User: The target is a PRC-barrel domain-containing protein from Methanobacterium: MHAKDLSGKDIVDSNGDTVGVVDDLEIDVTNKMVTGIIAKEGTISGKLGMGEERVISMDMVDAIGDKVILRRMERRM

The starting nanobody, numbered sequentially, is: EVQLVESGGGLVQAGGSLRLFCAASGFTVSTSSIAWLRQAPGKRREWVALIFSSGGLFYADSVKDRFTISRDNAKNTVSLQMNSLKPEDTAIYFCARMEGGSLTLWGQGTQVTVSS

Folding the sequences together gives this model.
Amino acid sequence: MHAKDLSGKDIVDSNGDTVGVVDDLEIDVTNKMVTGIIAKEGTISGKLGMGEERVISMDMVDAIGDKVILRRMERRM
Amino acid sequence: EVQLVESGGGLVQAGGSLRLFCAASGFTVSTSSIAWLRQAPGKRREWVALIFSSGGLFYADSVKDRFTISRDNAKNTVSLQMNSLKPEDTAIYFCARMEGGSLTLWGQGTQVTVSS
């Protein structure tokens, strides 16, 4: 899989509801690792808040296929 | 008792087709998210397909357009139609129930072997 193959995939939560769209990847160049997915909310608006895109940690990604599935958020204690 | 039981595995030639079935007992598939996963020898278990309780679908890129997941609420089953099979599809196939993003119930698996 190439990085460009991820761009444009829907990001869905554990219920199958779309929560964003993949825009790019975050890379740690020192450790040579992909560390996160850069997401836009919605289809056209694309952005979260004032001019920033959301970074979703790879630890939150449950599966990557024709969509990106996020694992359930742990409840706060 | 709550169970999932897979069936339909076997030996098939490359290019062939096979249909797997996942039968549920003790709960209804119509309101459940049901996944197919597979594990080849020496490899990590990987997602194959998922049908969300909402009816939404997910496929691994390696199987998209070849495999189709579907639900039969009358028979309380989920099936996986596998077309254009490749040797790389050889694995034990498991169905599992997903609740809140976690796989909470598993079947014992069914072997699929694709010969070249």

All structures and effects of sequence changes here are computed predictions, not measurements.

The first design makes F58W and G100V. Nanobody F58 rests against target A63, I64, G65, K67 and I69, while G100 grazes target S14 and R72. Is this a poorer predicted binder than the start?

Advisor: Yes, far poorer, with no reliable bound pose. Tryptophan may crowd the site, but either change could be responsible.

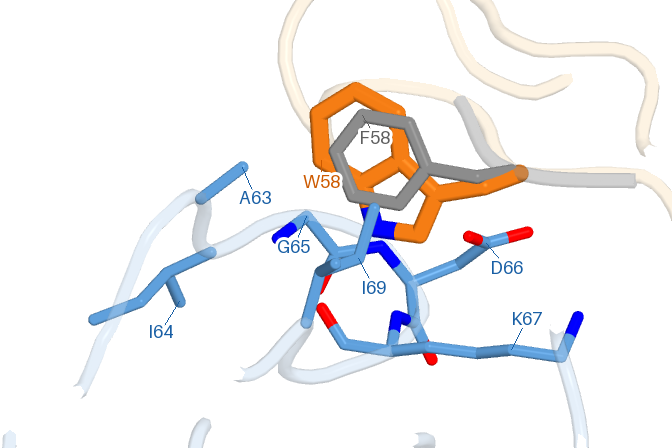
F58W overlaid on the earlier pose near target A63–K67 and I69, with the old side chain gray, the new orange and the target blue. In every panel, a dashed line is a polar contact in that particular model; the text counts only contacts that most of the models share.

User: Y59 in CDR2 hydrogen-bonds through its backbone to target D66. Is Y59R a predicted gain or loss for binding?

Advisor: Seemingly a loss, and the pose is uncertain. Arginine has the same backbone, so those bonds don't explain it.

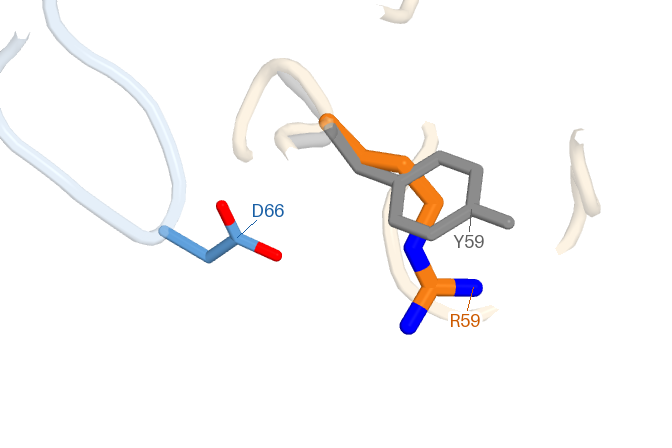
Y59R beside target D66.

User: S54 brushes target N15, and G100 grazes target S14 and R72. Would S54T with G100E be a stronger or weaker candidate?

Advisor: Stronger, the prediction suggests, and it becomes the running best. T54 lies against target N15 and hydrogen-bonds to its backbone, while E100 meets target R72. Threonine's extra methyl and glutamate's complementary charge may both help.

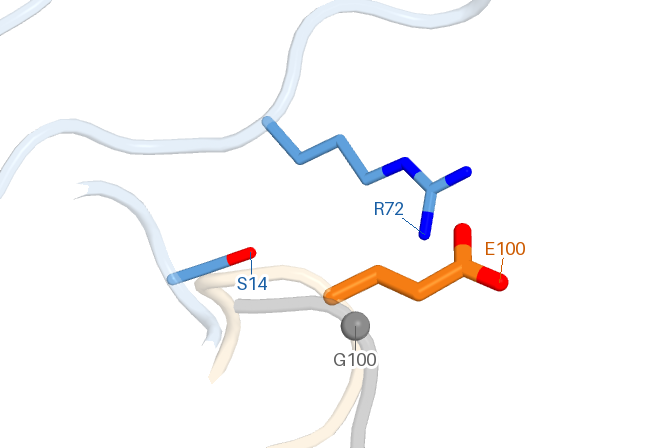
G100E near target S14 and R72.

User: M98 in CDR3 leans on target S14. What's the binding verdict on M98P?

Advisor: Unfavorable: much weaker predicted binding, with no dependable placement. Proline restricts the backbone and may distort the loop.

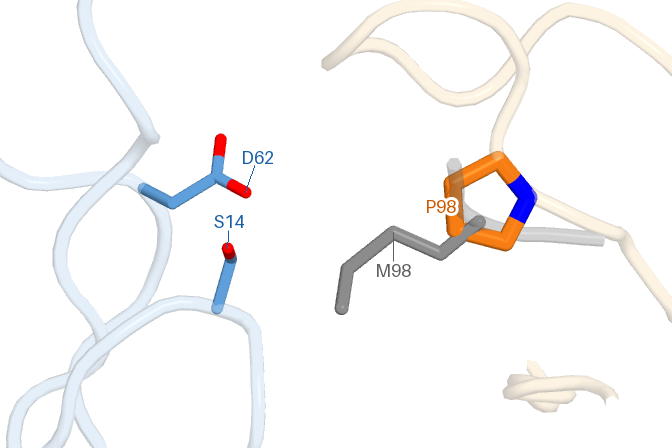
M98P overlaid on the earlier pose near target S14 and D62.

User: E100 sits against target R72. Is the reversion E100G predicted to be affinity-enhancing, affinity-reducing or neutral?

Advisor: Affinity-reducing, as modelled. Glycine only skims target S14 and R72, suggesting that glutamate's reach toward the arginine helps here. E100 stays.

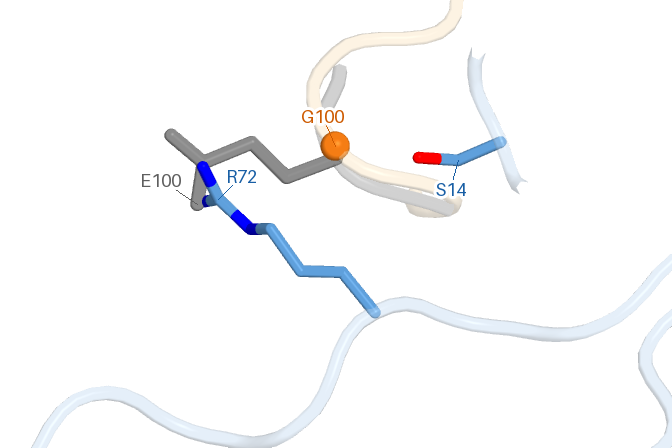
E100G near target S14 and R72.

User: F52 in CDR2 contacts target S14, N15, G16 and I69, and F58 covers the target's A63–I69 stretch. Is F52G with F58Y a poorer predicted binder than the running best?

Advisor: Yes, much poorer, and no clear pose emerges. Glycine removes one ring and tyrosine adds a polar hydroxyl to the other. Either could spoil the packing.

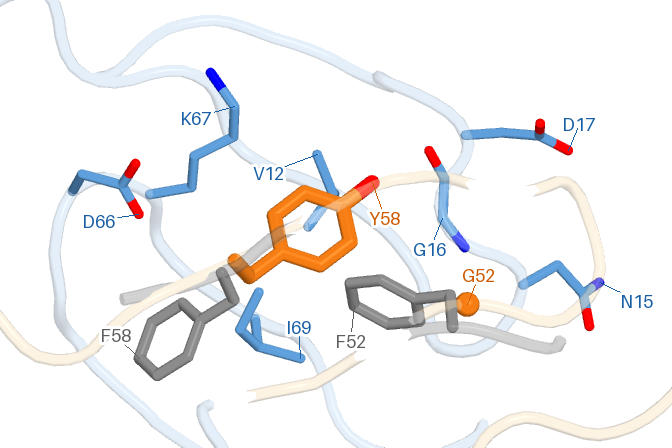
F52G and F58Y near target N15, G16, K67 and I69.

User: With those same contacts at stake, is F52L with F58Y a gain or a loss?

Advisor: Seemingly a large loss, with no trustworthy predicted complex. Leucine is hydrophobic but lacks a flat face, though F58Y alone might account for both results.

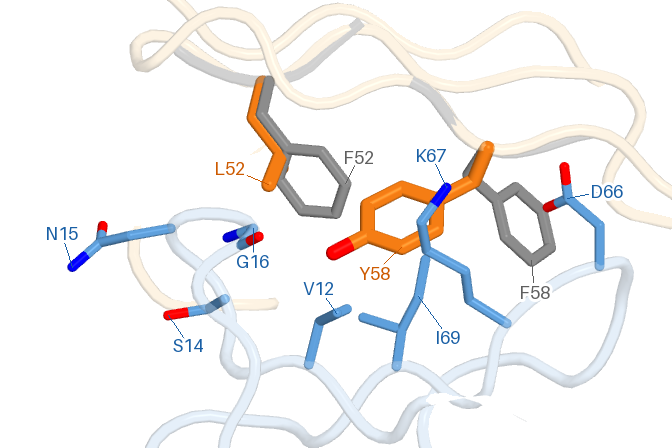
F52L and F58Y overlaid on the earlier pose near target N15, K67 and I69.

User: F58Q and Y59I replace the ring on the target's A63–I69 stretch and the residue bonded to target D66. Stronger or weaker?

Advisor: Far weaker in the prediction, which settles on no pose. Polar glutamine may suit that patch poorly, or branched isoleucine may disturb the nanobody's strand.

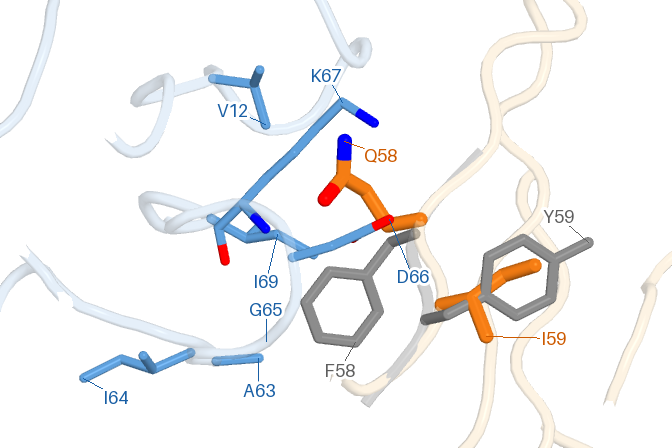
F58Q and Y59I overlaid on the earlier pose near target A63–K67 and I69.

User: In CDR2, L50 just reaches target I69, and L57's backbone hydrogen-bonds to target K67. What's the verdict on L50I with L57N?

Advisor: Unfavorable: weaker predicted binding. Both contacts persist, but M98 loses its packing against target S14, perhaps through a small shift in how the nanobody sits.

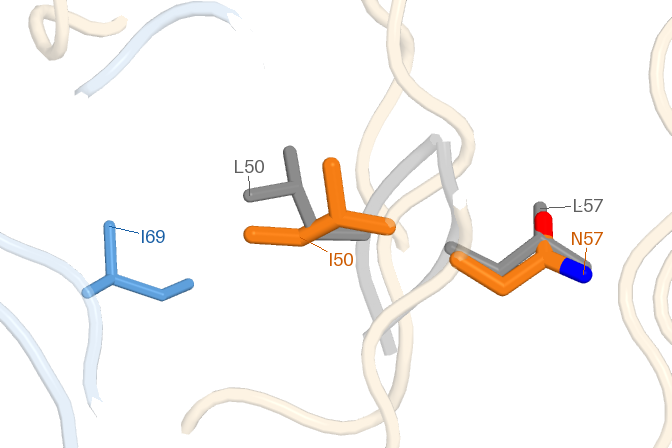
L50I and L57N with target I69.

User: F58 covers the target's A63–I69 stretch, and G101 in CDR3 skims target S14, D62, R71 and R72. How would you categorise F58D with G101L?

Advisor: Predicted to be sharply affinity-reducing, with the pose unresolved. Burying a charge in the ring's place is probably costly, and leucine might also crowd the loop.

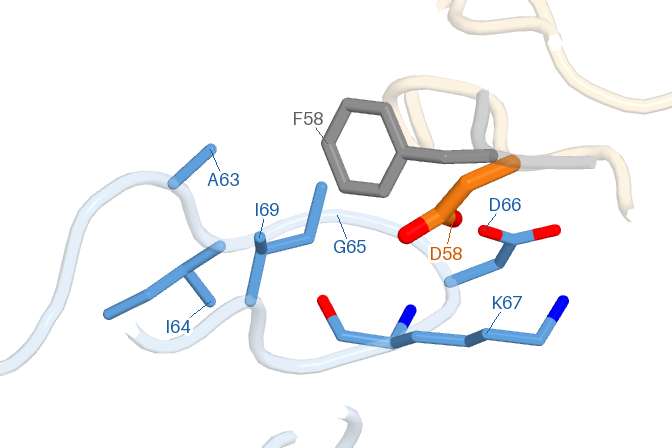
F58D overlaid on the earlier pose near target A63–K67 and I69.

User: T54 touches target N15 and bonds to its backbone. Is T54Y a poorer predicted binder than the running best?

Advisor: Yes, far poorer, and it cannot be placed reliably. Tyrosine is probably too bulky for a spot that accommodates serine or threonine.

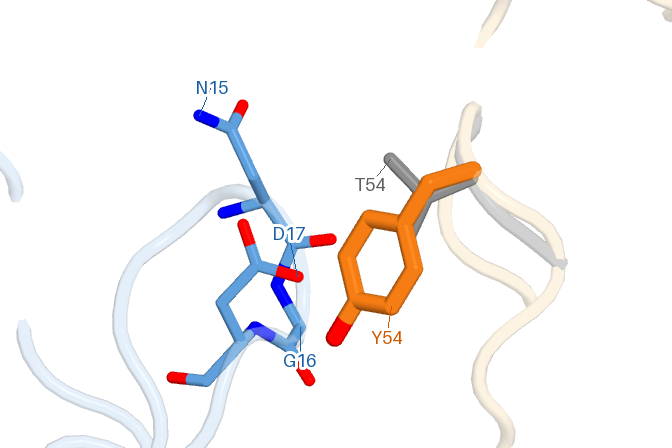
T54Y overlaid on the earlier pose near target N15, G16 and D17.

User: F52 lies on target S14–G16 and I69, and Y59 bonds to target D66. Is F52M with Y59L a gain or a loss?

Advisor: A large predicted loss, without a convincing pose. Two aromatic rings give way to more flexible side chains, and either replacement may loosen the fit.

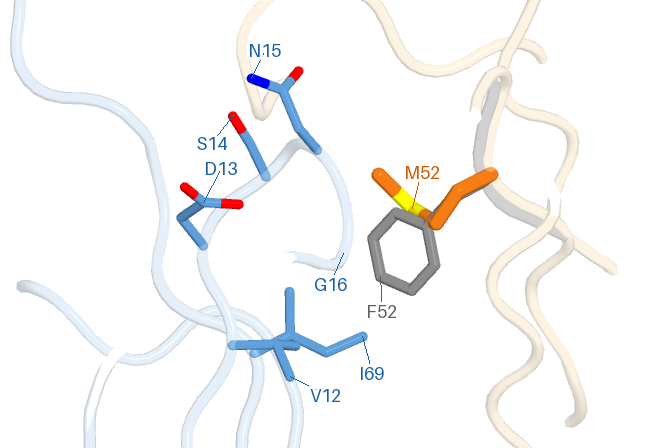
F52M overlaid on the earlier pose near target V12–G16 and I69.

User: M98 rests on target S14. Would M98R be a stronger or weaker candidate?

Advisor: Stronger, it seems from the prediction, making it the running best. R98 hydrogen-bonds to the backbone of target S14 and forms a salt bridge with target D62. These polar links probably outweigh T54's lost packing against target N15.

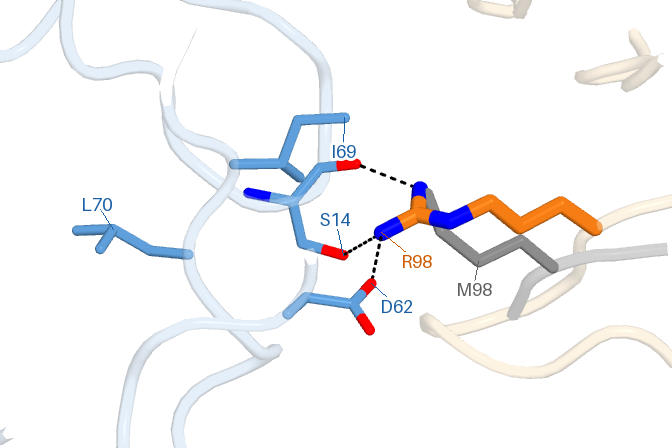
M98R near target S14, D62, I69 and L70.

User: L57 and Y59 bond through their backbones to target K67 and D66, respectively. What's the verdict on L57P with Y59V?

Advisor: Unfavorable: far weaker predicted binding and no settled pose. Proline lacks an amide hydrogen and may bend this bonding edge, though valine could also contribute.

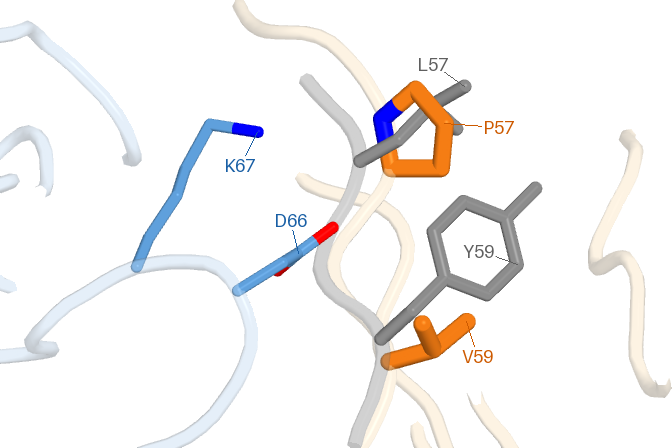
L57P and Y59V beside target D66 and K67.

User: Y59 bonds to target D66, and R98 to target S14 and D62. Categorise Y59I with R98N.

Advisor: Strongly affinity-reducing in the prediction, with no credible placement. Asparagine is short and neutral, so it cannot keep the salt bridge. Losing the tyrosine may matter too.

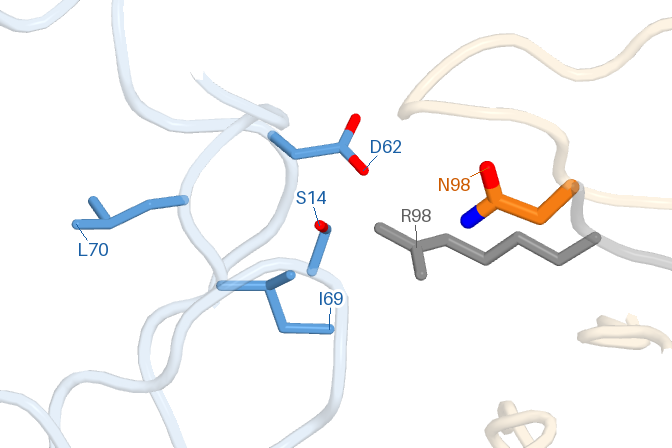
R98N near target S14 and D62.

User: F52 now touches target N15, G16 and I69, and F58 still covers the target's A63–I69 stretch. With R98 present, does F52L with F58Y give a poorer predicted binder?

Advisor: Yes, much poorer, again without a reliable pose. The arginine apparently cannot compensate for this pair.

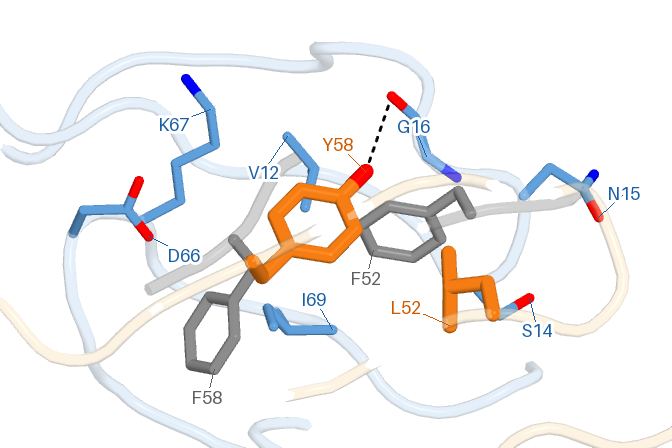
F52L and F58Y near target N15, G16, K67 and I69.

User: F58Y with R98Q alters that same F58 ring and the partner of target S14 and D62. Gain or loss?

Advisor: Seemingly a large loss, and the predicted pose is uncertain. Glutamine gives up the charge, and tyrosine's hydroxyl may not fit. Their effects can't be separated.

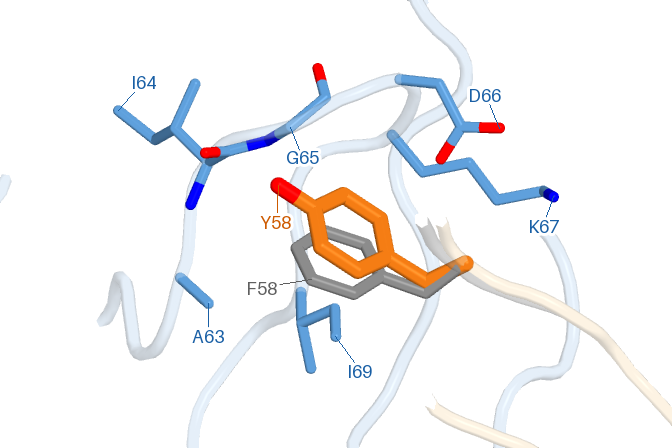
F58Y overlaid on the earlier pose near target A63–K67 and I69.

User: F52 meets target N15, G16 and I69, and E100 meets target R72. Would F52W with E100G be stronger or weaker?

Advisor: Stronger, as predicted, and it becomes the running best. W52 keeps those contacts, adds target V12 and hydrogen-bonds to the backbone of target S14. G100 only grazes target R72, and T54 loses its bond to target N15. Since E100G alone hurt earlier, tryptophan's larger ring and NH donor are the likely explanation, though F52W is never tried alone.

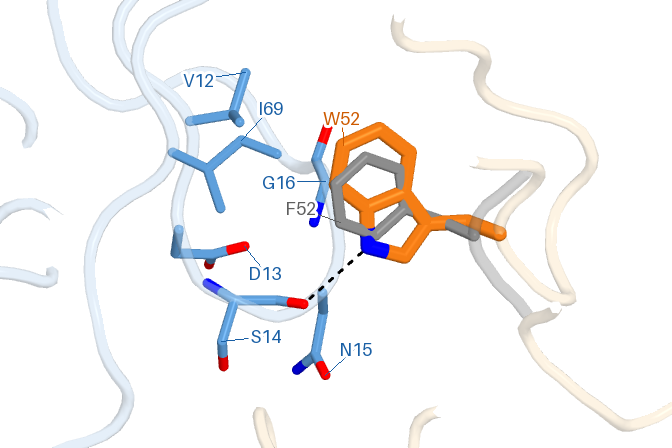
F52W near target V12–G16 and I69.

User: Which design is best overall?

Advisor: The one carrying F52W, S54T and M98R: EVQLVESGGGLVQAGGSLRLFCAASGFTVSTSSIAWLRQAPGKRREWVALIWSTGGLFYADSVKDRFTISRDNAKNTVSLQMNSLKPEDTAIYFCARREGGSLTLWGQGTQVTVSS

It is predicted to bind far better than the start, with moderate confidence in its interface.

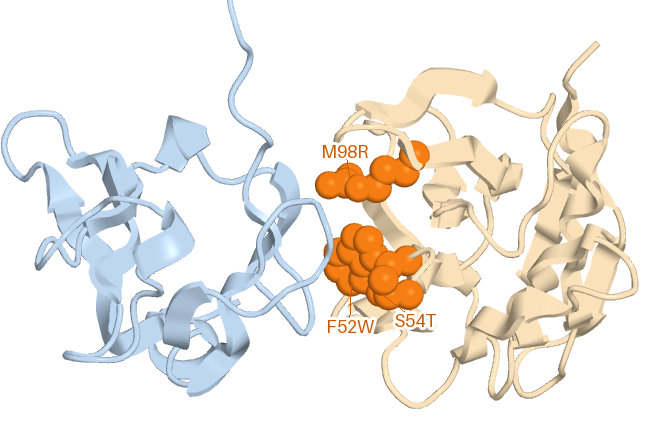
The final complex, with the target pale blue, the nanobody pale orange and the changed side chains as orange spheres.

User: What does this target want from a binder?

Advisor: The predictions favor two aromatic rings around target I69: tryptophan at nanobody position 52, facing the target's S14–G16 loop, and phenylalanine at 58. They also favor arginine at 98, opposite target D62, and a small side chain at 54. Glutamate at 100 helps in one setting, but the best design does without it.

The backbones of L57 and Y59 hold target K67 and D66. In the unchanged framework, W47 rests on target A63, while D61 and K64 form salt bridges with target K9 and D66, respectively.

The predictions argue against tyrosine at 54, proline at 98 and arginine at 59. Every design that replaces F58, L57 or Y59, or removes the ring at 52, also fares worse, although nearly all that evidence comes from paired changes.